# A minibinder for a DUF4309 protein

The target is the DUF4309 domain-containing protein of *Shimazuella alba*.

Target sequence: MIIGIHKNRIIDIRYFNPILQKITLEQLKDAGIPDKEYDHMNLDQHFVVYHMGKYKLRMVFPKPTADVPSPNLISVSLVDINYAS

Starting binder: EFLYIILYYKDGKLKFKISKSKNKKKPKKLGKKALKFLKKNLKKDPLFKALLKVLKFLGGISESDVFEDMRNNPPIFYDFSDIDDESYESIFQ

Every structure and every effect on binding described here is a computational prediction, not a measurement.

## The binder's second helix and first strands

The Pro46Gly/Val54Tyr mutant is predicted to keep the affinity of the parent sequence, here the starting binder. Tyr54 retains valine's contacts with target Met52 and Leu57 and adds a hydrogen bond to target Tyr55, without net benefit. Position 46 contributes little contact as either residue.

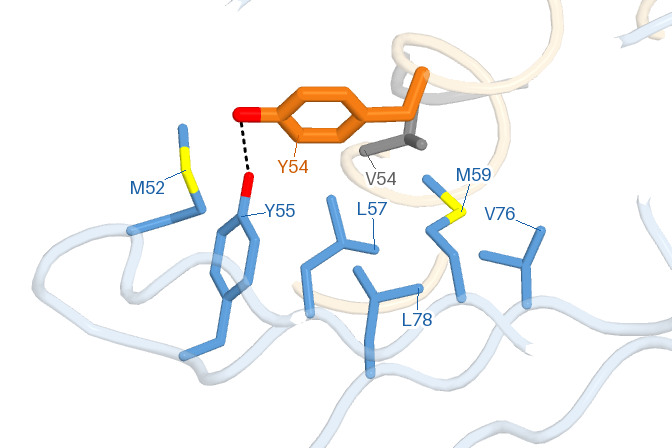
Val54Tyr beside target Met52, Tyr55 and Leu57, with the old side chain gray, the new one orange and target residues blue. Here and below, any dashes link polar atoms that lie close in one sampled model; only those that persist from model to model count as bonds in the text.

The Leu51Phe/Gln93Ser mutant is modelled as neither a stronger nor a weaker binder. Like leucine, Phe51 meets target Ile13, Tyr15 and Leu78, and it also reaches target Met1. The binder repositions, however, and its Val66 leaves target Tyr15. Position 93 stays outside the interface.

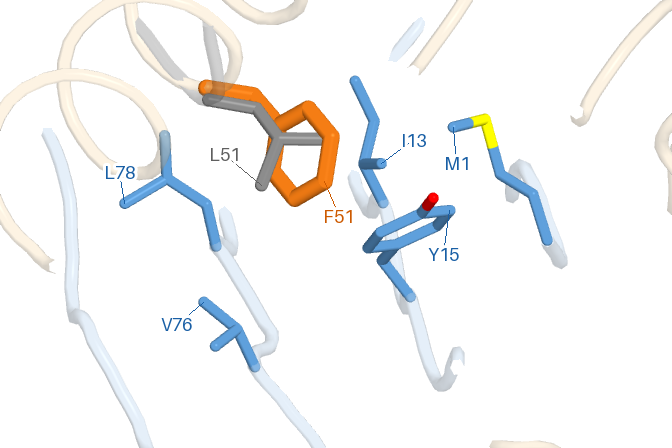
Leu51Phe among target Met1, Ile13, Tyr15 and Leu78.

If Tyr4Glu and Phe57Leu are made, binding is likely to be comparable. Glu4 forms a hydrogen bond to target His40 where tyrosine had no lasting partner, while the smaller Leu57 gives up phenylalanine's contact with target Ala31. These effects may cancel, or both may be minor.

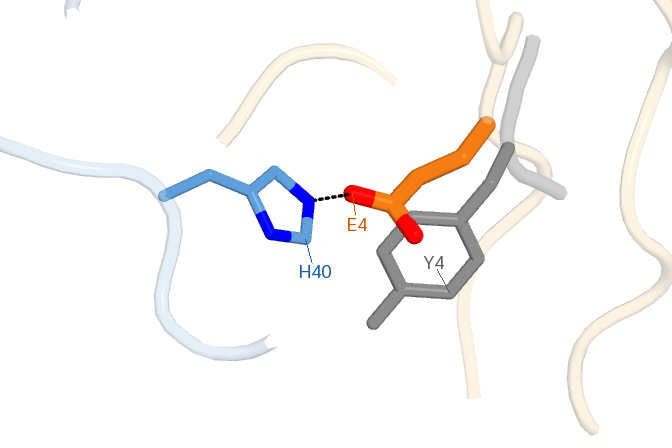
Tyr4Glu with target His40.

On this prediction, Tyr9Gln with Leu14Trp would make binding no different. Gln9 loses tyrosine's hydrogen bond to target Gln21, and Trp14 trades target Phe16 for target Ile74. Neither original contact seems essential.

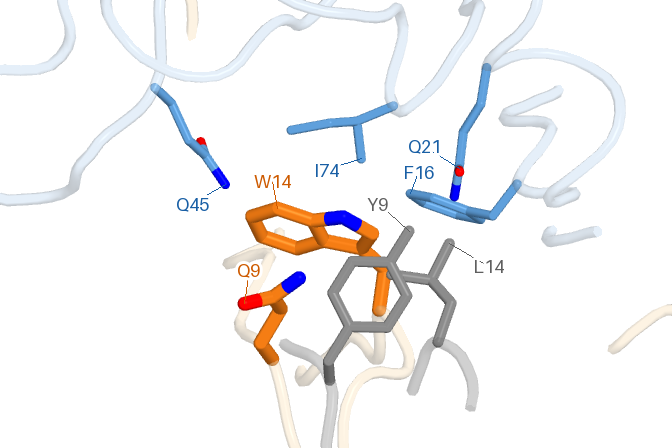
Leu14Trp and Tyr9Gln near target Phe16, Gln21 and Ile74.

## The amino terminus and surrounding contacts

The Phe2Leu/Ser81Gln mutant is a keeper, predicted to bind better, and becomes the parent sequence. Leu2 rests against target Ile11, whereas phenylalanine had no stable contact. Gln81 loses serine's hydrogen bond to the backbone of target Lys7. The binder settles differently: its Leu3 pairs backbone to backbone with target Ile5, and its Tyr4 hydrogen-bonds to target Asp12. This strand pairing plausibly explains the gain, though either mutation could promote it.

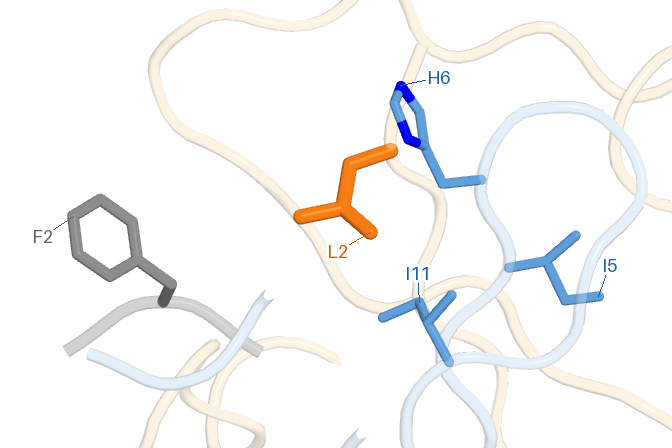
Phe2Leu near target Ile5, His6 and Ile11, with the old binder superimposed on the new pose.

In the Leu58Phe/Asn73Gln mutant, predicted recognition of the target is poorer. Leu58 touches target Ile23, Leu28 and Met59 and makes a backbone hydrogen bond to target Gln27. Phenylalanine gives up Ile23 and Gln27 for target Ala31 and Tyr50, suggesting that the ring sits differently. Gln73 keeps target Pro18 and adds Asn17, but binder Asp69 loses a hydrogen bond to that asparagine.

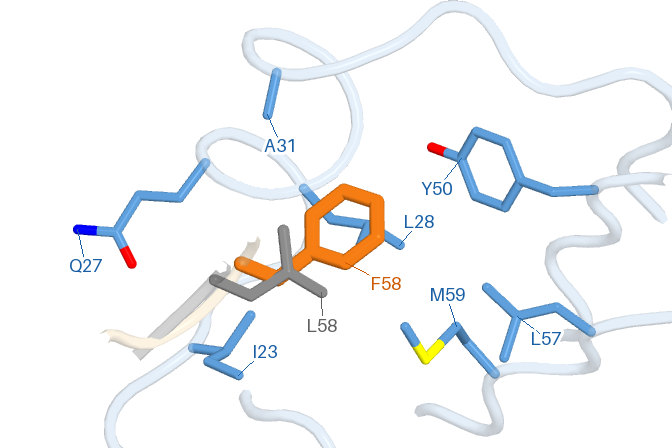
Leu58Phe among target Ile23, Gln27, Leu28, Ala31, Tyr50 and Met59.

Asp45Ile with Tyr88Trp is expected to lose affinity. Ile45 touches target Ile10 just as aspartate does, but Trp88 abandons tyrosine's contact with target Arg14 and only grazes target Arg58. The binder's first helix also loses contacts with target Ile5, Asn8 and Ile10, which may contribute.

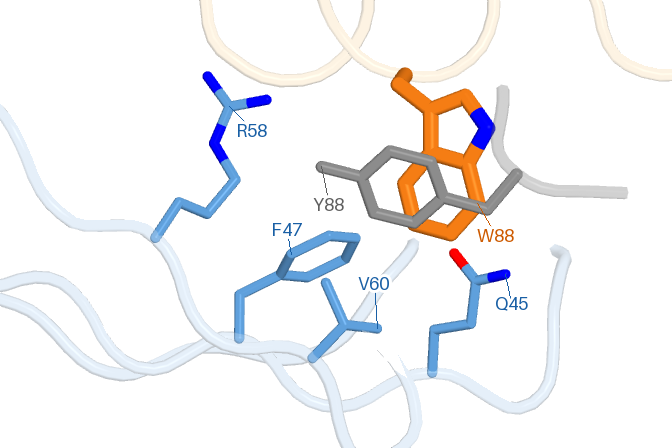
Tyr88Trp near target Gln45, Phe47, Arg58 and Val60, with the old binder overlaid on the new pose.

The Leu7Ile/Leu47Gln mutant is modelled as a weaker binder than the parent sequence. Leu7 pairs with the backbone of target Met1 and lies against target Ile3. Ile7 does neither, and binder Leu3 unpairs from target Ile5. Leu47 occupies a largely hydrophobic patch including target Ile10, Ile13, Tyr55 and Leu78. Glutamine hydrogen-bonds to the target backbone there but covers less of the patch.

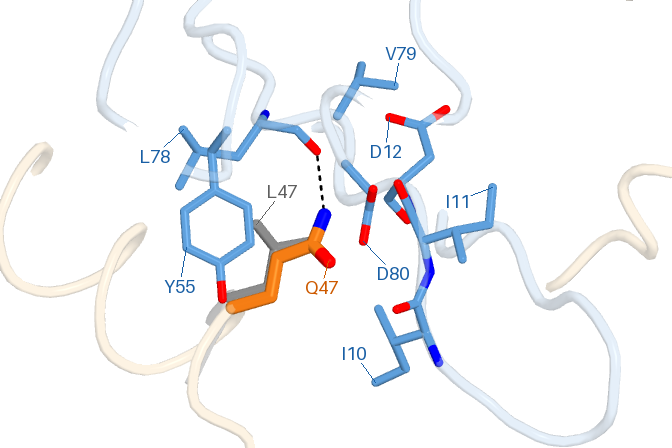
Leu47Gln with target Ile10, Ile11, Tyr55 and Leu78.

## The first helix and the strand edge

If Ile6Leu and Leu38Ile are made, binding is likely to be better, and this mutant becomes the parent sequence. Position 6 only brushes the target before and after. Ile38 keeps target Ile3 and Ile5 but loses Ile10. Elsewhere, binder Tyr4 gains target Ile2, and binder Asn73 adds a backbone hydrogen bond to target Asn17. The mutated residues' own contacts do not explain the gain.

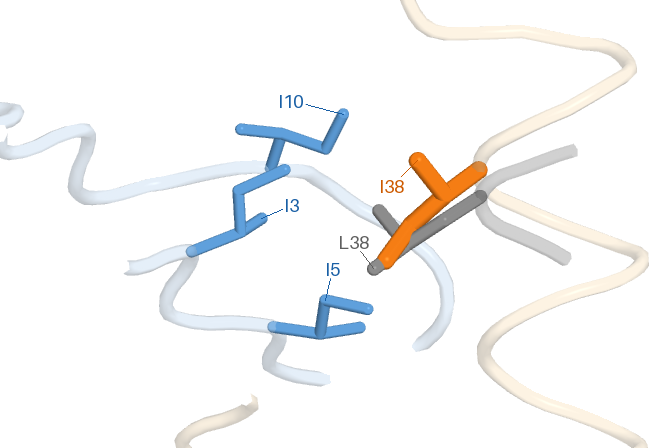
Leu38Ile beside target Ile3, Ile5 and Ile10.

## The second and third helices and adjoining sites

On this prediction, Phe57Trp with Met70Gln would make binding much weaker. Trp57 keeps target Ala31 and reaches target Leu28, which binder Leu58 loses. Gln70 exchanges methionine's nonpolar contacts with target Met1 and Tyr15 for a hydrogen bond to the backbone of target Phe16. The binder moves, and its Asp65 and Asp69 lose interactions with target Ile19. Crowding at 57 or polarity at 70 could be responsible.

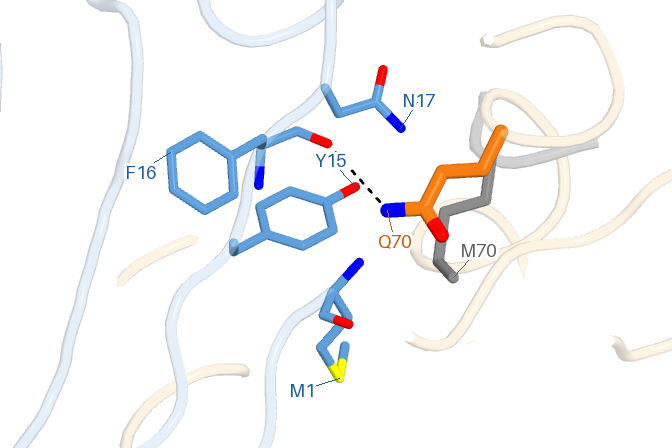
Met70Gln near target Met1, Tyr15, Phe16 and Asn17.

The Asp45Ser/Ala50Gly mutant brings no predicted gain or loss. Ser45 still touches target Ile10, so the charge appears dispensable. Gly50 lacks the methyl group that meets target Tyr55, and that small contact also seems expendable.

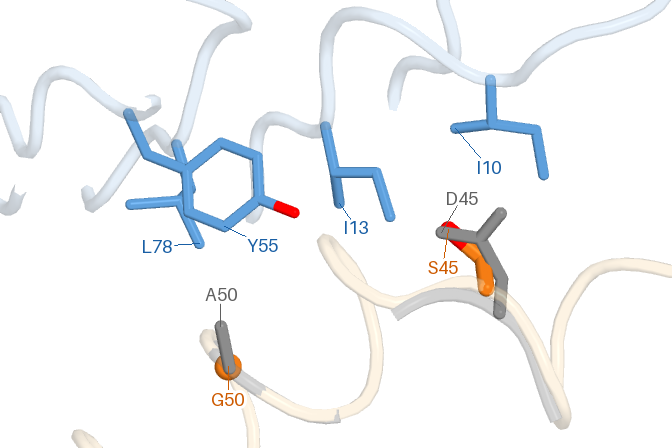
Asp45Ser and Ala50Gly near target Ile10, Ile13, Tyr55 and Leu78.

In the Leu7Arg/Phe37Leu mutant, modelled recognition is poorer. Arg7 loses leucine's hold on target Met1 and Ile3, and Leu37 loses phenylalanine's contacts with target Ile5, Asn8 and Ile10. The binder shifts, and its Leu2, Leu3 and Tyr4 lose contacts too, suggesting that the strand peels away.

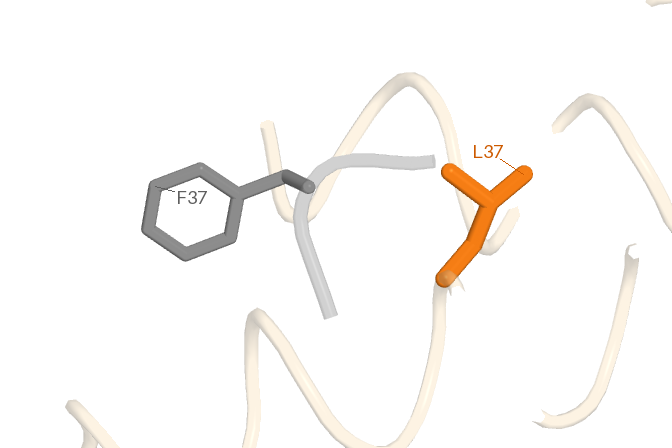
Phe37Leu, with the old binder superimposed on the new pose and no target residue near enough to draw.

Asp45Pro with Asp69Ala is expected to lose much affinity. Pro45 preserves the contact with target Ile10. Ala69 keeps its backbone hydrogen bond to target Asn17 but lacks the carboxylate that bonds to the backbone of target Ile19. That loss is a plausible cause, although proline may also strain the binder's loop.

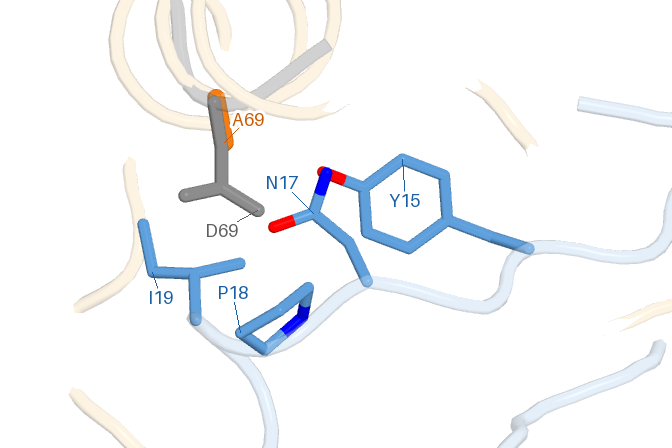
Asp69Ala with target Tyr15, Asn17, Pro18 and Ile19.

## Position 7 and the hydrophobic patches

The Leu7Glu/Leu47Val mutant is modelled as a far weaker binder. Glu7 loses target Met1 and Ile3, and the strand pairing at binder Leu3 goes too. The shorter Val47 keeps target Ile10, Ile13 and Tyr55 but no longer reaches Ile11, Asp12 or Leu78. Both sites probably suffer.

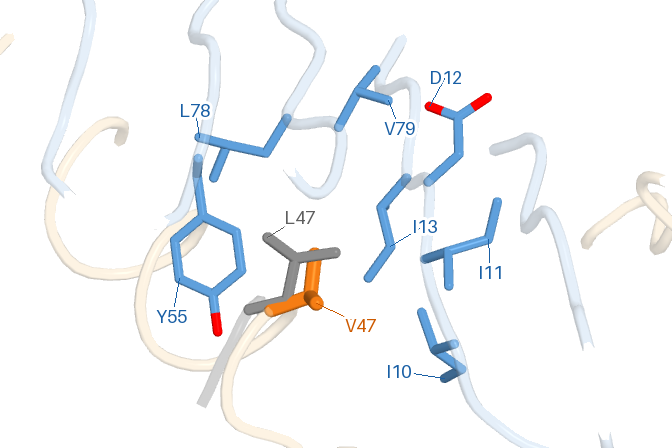
Leu47Val among target Ile10, Ile11, Asp12, Ile13, Tyr55 and Leu78.

If Leu7Met and Phe37Leu are made, binding is likely to be comparable. Met7 preserves both the backbone pairing with target Met1 and the contact with target Ile3. Leu37 now stays against target Ile5 and Asn8, trading Ile10 for Arg9. Because this mutant differs from Leu7Arg/Phe37Leu only at position 7, the earlier loss points to arginine.

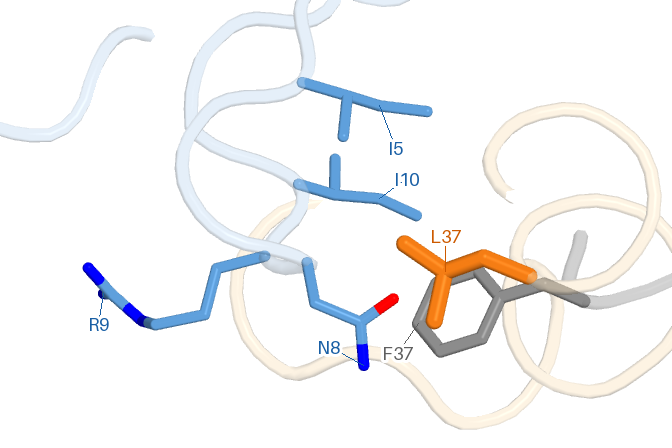
Phe37Leu beside target Ile5, Asn8, Arg9 and Ile10.

On this prediction, Leu7Phe with Ile61Pro would make binding much weaker. Pro61 keeps isoleucine's contact with target Ile19 and adds target Tyr15. Phe7, although hydrophobic, loses target Met1 and Ile3, and the strand unpairs again. Shape therefore seems to matter at position 7, though proline may share the blame.

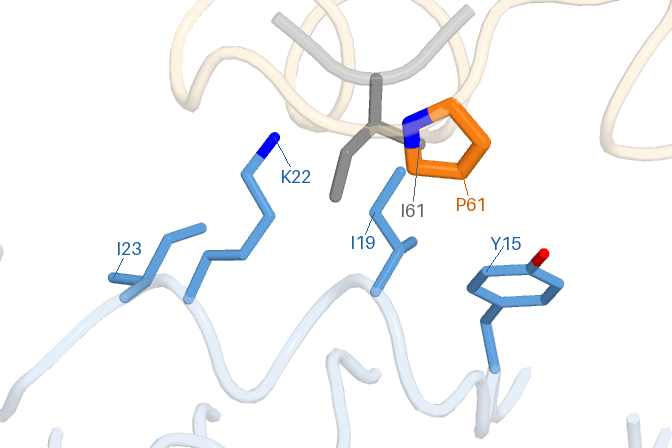
Ile61Pro near target Tyr15, Ile19, Lys22 and Ile23.

The Leu2Gln/Leu58Ile mutant is dropped, with far worse predicted binding. Polar Gln2 leaves target Ile11, and binder Leu3 and Tyr4 lose their hold on the target's first strand. Ile58, branched nearer the backbone than leucine, keeps target Ile23 and Met59 but misses Leu28. The two effects cannot be separated.

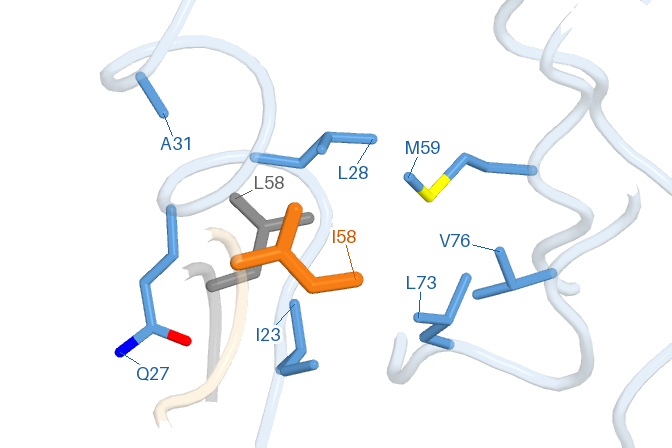
Leu58Ile among target Ile23, Leu28 and Met59.

## The interface as a whole

The best design carries Phe2Leu, Ile6Leu, Leu38Ile and Ser81Gln. It is predicted to bind far better than the starting binder, with a confidently modelled interface.

Final binder: ELLYILLYYKDGKLKFKISKSKNKKKPKKLGKKALKFIKKNLKKDPLFKALLKVLKFLGGISESDVFEDMRNNPPIFYDFQDIDDESYESIFQ

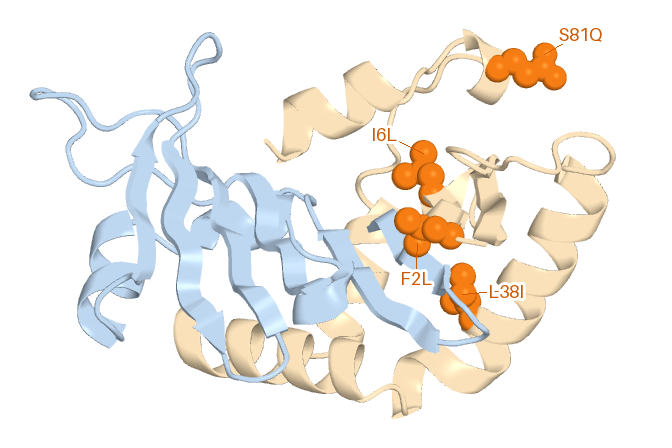
The final complex, with the target pale blue, the binder pale orange and the side chains that differ from the start as orange spheres.

The predictions favor a binder whose first strand pairs, through residues 3, 5 and 7, with the backbone of target Ile5, Ile3 and Met1. Binder position 2 suits leucine against target Ile11. Position 7 suits leucine or methionine, whereas mutants with charged, aromatic or β-branched residues there all lose the pairing.

Beyond the strand, the predictions favor hydrophobic side chains of the proper shape: binder Leu47 over target Ile10, Ile13, Tyr55 and Leu78; binder Leu58 among target Ile23, Leu28 and Met59; and binder Met70 against target Met1 and Tyr15. Binder Asp69 supplies a polar anchor to the backbone of target Ile19. These preferences are inferred from double mutants, while binder positions 37, 50, 51 and 54 appear more tolerant. The changes to avoid are those that unseat the strand, remove that carboxylate, or trade a fitted nonpolar contact for a new hydrogen bond.